Ranked variants of a minibinder against an FeS cluster biogenesis domain-containing protein

Target, an FeS cluster biogenesis domain-containing protein from the PVC group: MSVSDTPALQLTEKAAQQIATLLGPDKAQKGLRVFVEAGGCSGLSYGMELNTRQPQDAELEQFGVKIFLDEEAASYLKGSVIDYADGLTGAGFRIQNPNARHTCGCGKSFEA

Starting minibinder, 92 residues: SPRYRFEVTLTDREGRPRTFRVTFRQERRSDGSYMLYIRFEFRGRLRPGRPPEPLFFVVVLEDRPMSPEEVRRYIEEELAELLLREAARLLQ

The site lay mainly along two target strands, one carrying Tyr46, Met48, Glu49 and Leu50, the other running from Gly92 to Gln96, with Leu22 on a nearby helix. The starting binder met this surface with its third and fourth strands, flanked by salt bridges. None of these binders was made or assayed; all structures and binding effects are predictions. Each round mutated the template, meaning the best design up to that point.

Round 1 changed glutamate 86 to tyrosine, and the predicted effect was negative. Glu86, on the binder's helix, had formed a salt bridge with target Arg94. The variant could not be placed reliably, but a neutral ring cannot supply that charge pairing, which probably mattered.

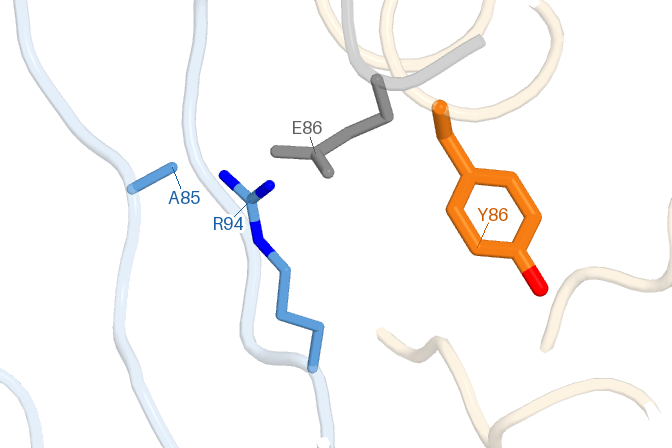
Glutamate 86 to tyrosine near target Ala85 and Arg94, with the old side chain in gray, the new one in orange and target residues in blue. Only one of the repeated predictions is pictured each time, with dashes for its possible hydrogen bonds; some don't hold up in repeat predictions, and the text doesn't count them.

In round 2, phenylalanine 57 to leucine left predicted binding about level and was not adopted. Both side chains, on the binder's fourth strand, lay against target Met48, and the backbone hydrogen bond to target Phe93 survived. The pose shifted and binder Arg3 lost its salt bridge to target Glu37, yet a smaller hydrophobe seemed adequate.

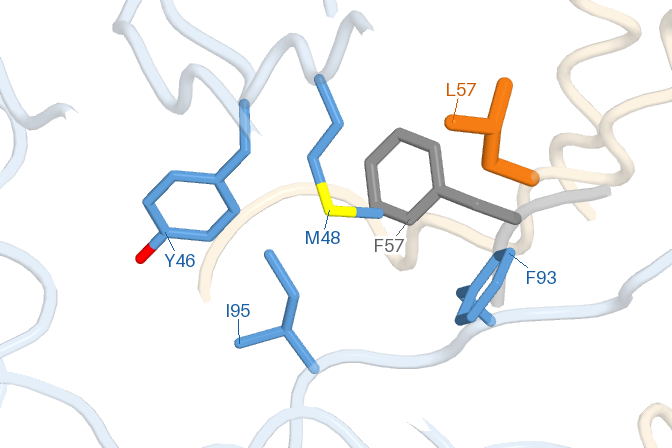
Phenylalanine 57 to leucine, with target Tyr46, Met48, Phe93 and Ile95.

Round 3 combined arginine 25 to glutamate with glutamate 78 to aspartate, giving a poorer predicted binder. Arg25, on the binder's second strand, had paired with target Glu49, while its helical Glu78 only grazed target Thr89. Repulsion from Glu49 was a plausible cause, though the pose was uncertain and neither mutation was tried alone.

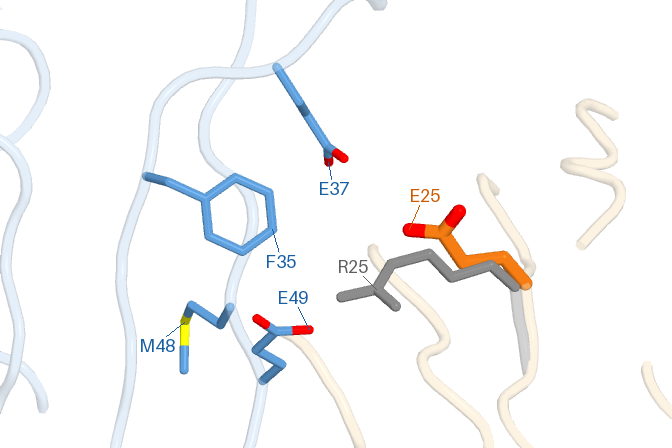
Arginine 25 to glutamate, overlaid on the earlier pose near target Glu37 and Glu49.

Round 4 took proline 2 to arginine and phenylalanine 56 to arginine, which together were expected to hurt. The binder's loop residue Pro2 had no lasting contact, but its fourth-strand Phe56 had rested on target Ala85, Gly92, Phe93 and Arg94. No dependable pose emerged. A positive charge may have suited this largely nonpolar patch beside an arginine poorly.

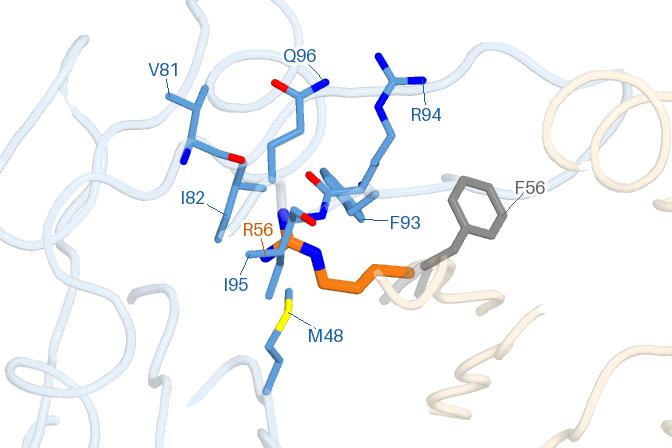
Phenylalanine 56 to arginine, overlaid on the earlier pose near target Phe93, Arg94 and Ile95.

Round 5 changed tyrosine 37 to valine, with little predicted effect, and the template stayed. This third-strand tyrosine had touched target Met48 and Glu49 and hydrogen-bonded to the backbone of target Leu50. Valine lacks both the reach and the hydroxyl, and with its placement unresolved, the contacts did not explain the tolerance.

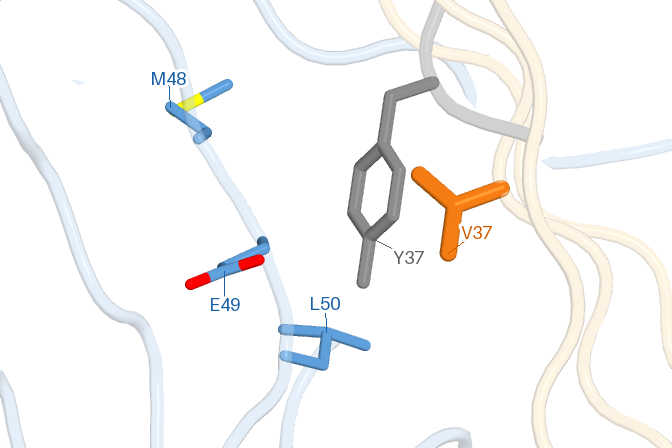
Tyrosine 37 to valine, with target Met48, Glu49 and Leu50.

In round 6, arginine 39 to glutamate and phenylalanine 57 to alanine were predicted to diminish binding. The binder's third-strand Arg39 had brushed target Ser45 and Tyr46, and its Phe57 had covered target Met48. The variant had no trustworthy pose. Lost hydrophobic packing, a new acid near target Glu37, or both could have been responsible.

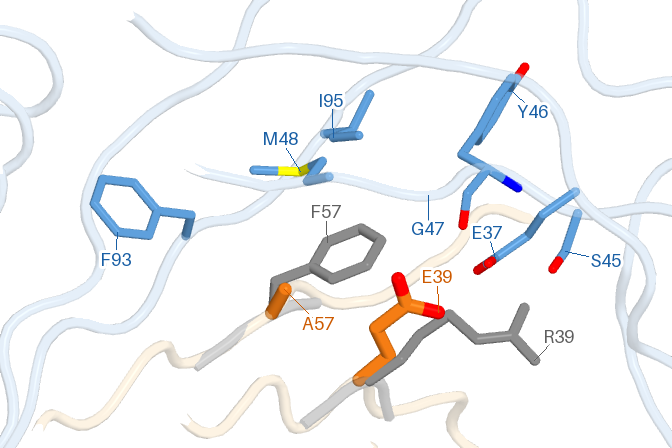
Phenylalanine 57 to alanine and arginine 39 to glutamate, overlaid on the earlier pose near target Glu37, Tyr46 and Met48.

Round 7 changed valine 59 to aspartate, and the variant was expected to be a weaker binder. Val59, on the binder's fourth strand, had nestled against target Leu22 and Phe93. Although the new arrangement was unclear, burying a carboxylate among those hydrophobic side chains would likely be costly.

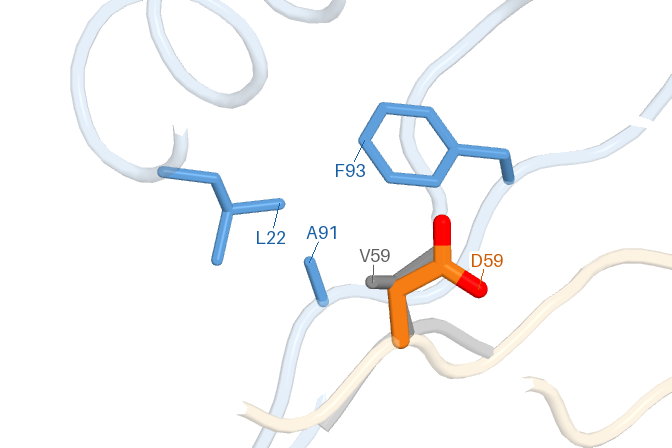
Valine 59 to aspartate, overlaid on the earlier pose near target Leu22, Ala91 and Phe93.

Round 8 paired arginine 43 to leucine with phenylalanine 57 to alanine, and the predicted effect was negative. The binder's loop residue Arg43 had leaned on target Cys106, and its Phe57 on target Met48. The variant could not be positioned with confidence. Removing the ring was a suspect shared with round 6, but neither round isolated it.

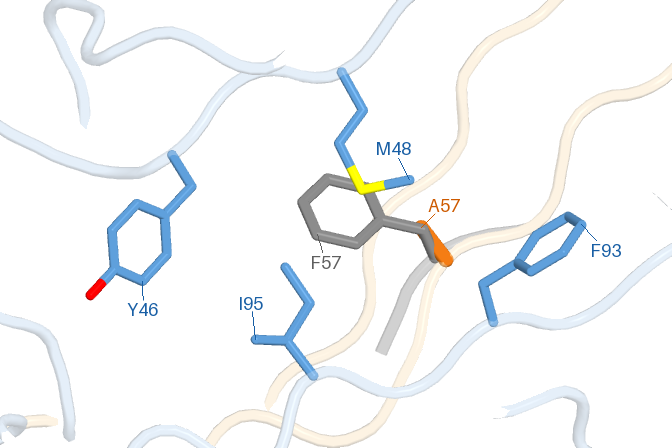
Phenylalanine 57 to alanine, overlaid on the earlier pose near target Tyr46, Met48 and Phe93.

Round 9 changed glutamate 53 to aspartate, giving a far better predicted binder that became the template. This loop residue kept its charge, shortened by a methylene, and traded a glancing contact with target Lys108 for one with target Ile95. Binder Pro52 also left target Ala100. These small changes did not account for so large a gain.

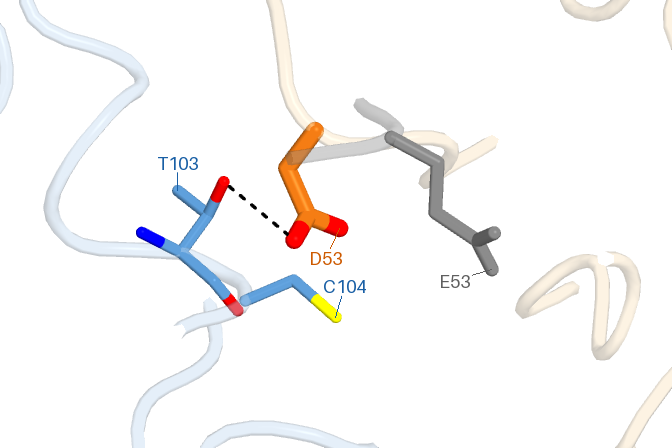
Glutamate 53 to aspartate near target Thr103 and Cys104, with the old binder overlaid on the new pose.

In round 10, arginine 39 to leucine and phenylalanine 56 to glutamate were predicted to diminish binding sharply. In the new template, binder Arg39 formed a salt bridge with target Glu37 and hydrogen bonds to target Ser45 and the Tyr46 backbone, all of which leucine lost. The binder took a different pose, with its Glu56 away from the former nonpolar patch and bonded to target Tyr46 and the Ile95 backbone. Either loss could have contributed.

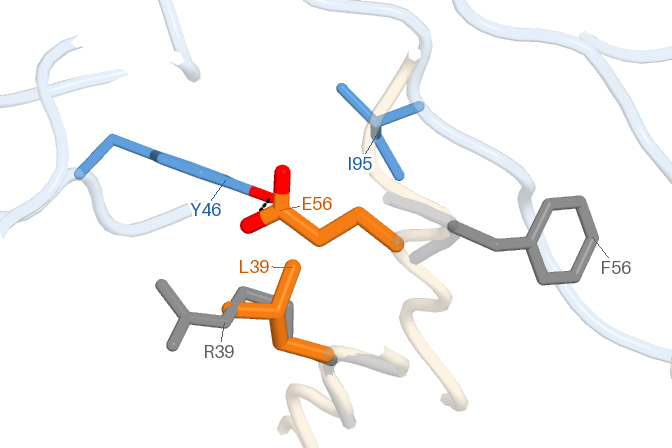
Phenylalanine 56 to glutamate and arginine 39 to leucine near target Tyr46 and Ile95, with the old binder overlaid on the new pose.

Round 11 took valine 58 to methionine and valine 60 to proline, a fourth-strand pair that was expected to help and was carried forward. Binder Val58 had only skimmed target Ala91 and Gly92, whereas the longer, flexible methionine reached target Leu22, Met48, Glu49, Leu50 and Phe93. Binder Pro60 gained a contact with target Leu22. As the pose shifted, binder Phe56 left target Ala85 and met Tyr46, Gly47 and Met48. Fuller hydrophobic packing probably explained the gain.

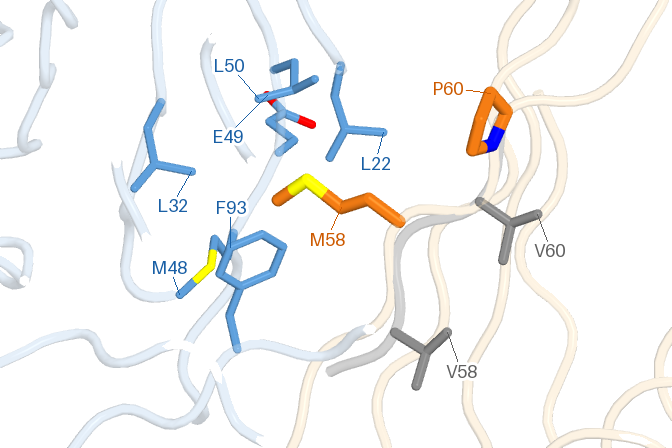
Valine 58 to methionine and valine 60 to proline near target Leu22, Met48, Leu50 and Phe93, with the old binder overlaid on the new pose.

Round 12 combined methionine 35 to tyrosine with phenylalanine 57 to threonine and produced a much poorer predicted binder. On the binder's third strand, Met35 had touched target Leu22, while tyrosine instead met target Leu50 and bonded to its backbone. Binder Phe57, now over target Ala91 and Gly92, gave way to a threonine bonded to the Ala91 backbone. The new hydrogen bonds apparently did not repay the lost nonpolar contacts.

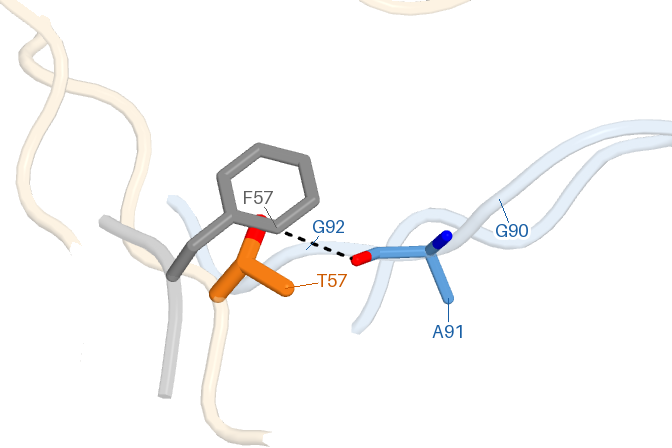
Phenylalanine 57 to threonine, with target Gly90, Ala91 and Gly92.

In round 13, methionine 58 to alanine had a strongly negative predicted effect. Alanine made a backbone hydrogen bond with target Ala91 but gave up the packing against target Leu22, Met48, Glu49, Leu50 and Phe93. This single mutation suggested that the long side chain was anchoring the template in a hydrophobic pocket.

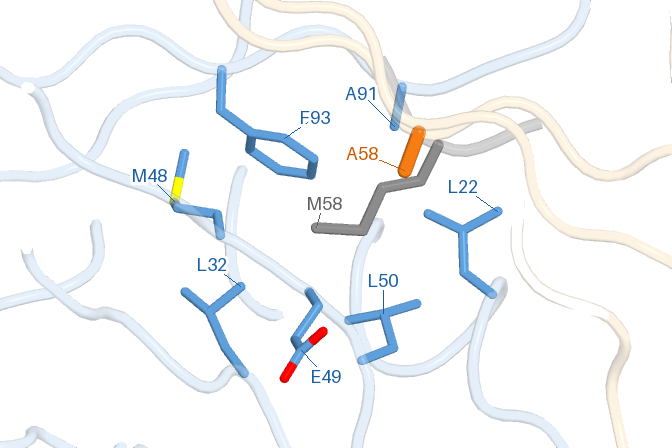
Methionine 58 to alanine, with target Leu22, Met48, Leu50, Ala91 and Phe93.

Round 14 changed arginine 85 to histidine, which was predicted to be roughly neutral and was not kept. This helical arginine had only just reached target Asp86, and histidine made no stable contact. Binder Leu82 picked up target Thr89 while binder Met58 lost target Glu49. The position appeared peripheral.

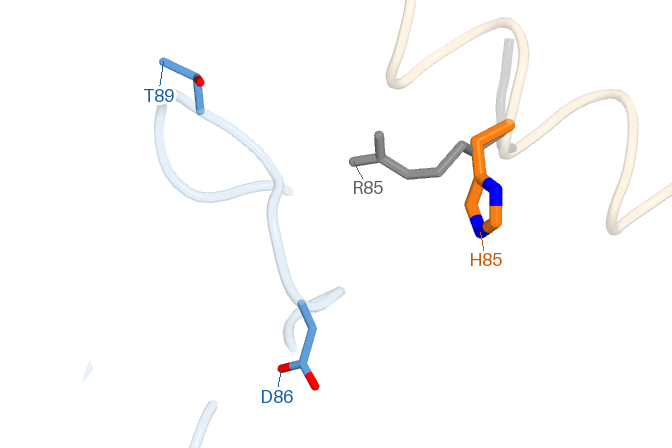
Arginine 85 to histidine, with target Asp86 and Thr89.

Round 15 joined tyrosine 37 to phenylalanine with arginine 39 to proline, and the result was expected to be a far weaker binder. Binder Phe37 still lay against target Glu49 but had no hydroxyl for the Leu50 backbone. Proline lost the arginine's links to target Glu37, Ser45 and Tyr46 and, lacking an amide hydrogen, may have disturbed the third strand. The pose moved, and binder Met58 came off target Met48 and Glu49.

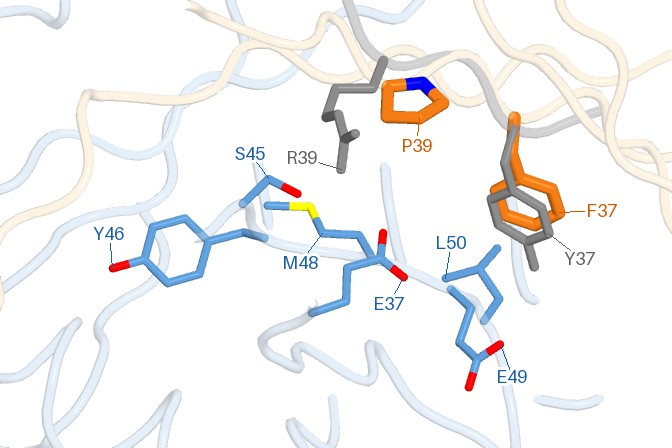
Tyrosine 37 to phenylalanine and arginine 39 to proline, with target Glu37, Tyr46, Glu49 and Leu50.

Round 16 applied arginine 43 to leucine and phenylalanine 57 to alanine, which were predicted to boost binding and were kept. Binder Arg43 had no persistent contact in this template, whereas leucine found target Phe110. Binder Ala57 still touched target Ala91, its neighbours Phe56 and Met58 gained backbone hydrogen bonds to target Gly92 and Gly90, and the methionine also reached target Leu32. The same pair had been unfavorable in round 8. Plausibly the ring became dispensable once binder Phe56 and Met58 covered target Met48, though the two mutations were not separated.

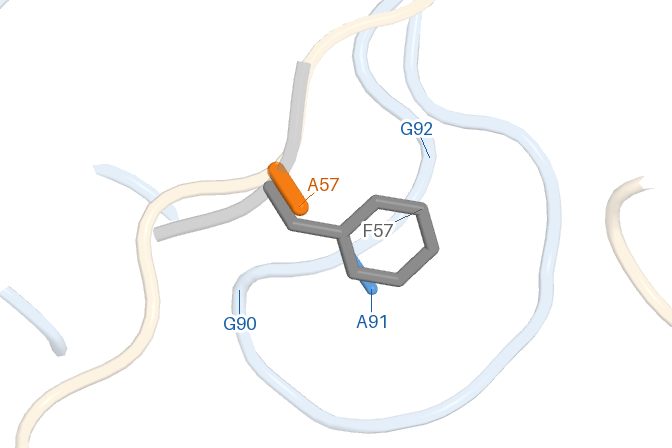
Phenylalanine 57 to alanine, with target Gly90, Ala91 and Gly92.

The round 16 design was the best overall and a far better predicted binder than the start, with a confidently modelled interface. It carried the new residues Leu43, Asp53, Ala57, Met58 and Pro60.

Final sequence: SPRYRFEVTLTDREGRPRTFRVTFRQERRSDGSYMLYIRFEFLGRLRPGRPPDPLFAMVPLEDRPMSPEEVRRYIEEELAELLLREAARLLQ

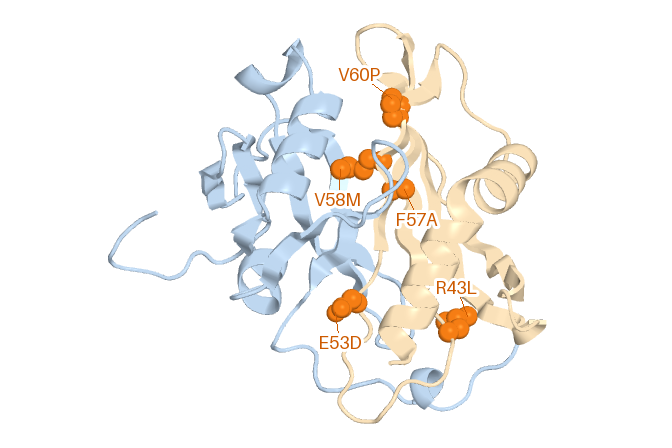
The final complex, with the target in pale blue, the binder in pale orange and side chains that differ from the start as orange spheres.

Against this target, the predictions favored a binder strand that hydrogen-bonds to the backbone of target Gly90, Gly92 and Phe93 and carries large hydrophobic side chains. Binder position 56 suited an aromatic ring over target Tyr46, Met48 and Phe93, and position 58 a long nonpolar chain reaching target Leu22, Leu32 and Leu50, accompanied by proline at 60. With those in place, alanine at 57 together with leucine at 43 was favored. Aspartate was much preferred to glutamate at binder position 53, for unclear reasons.

Around that core, the predictions favored keeping complementary charges: binder Arg39 with target Glu37, binder Arg25 with target Glu49, and binder Glu86 with target Arg94. They argued against an acid at binder position 59, truncating Met58 and putting tyrosine at 86. On the evidence of paired mutations only, they also disfavored charge at 56, replacing Arg25 or Arg39, and combining tyrosine at 35 with threonine at 57.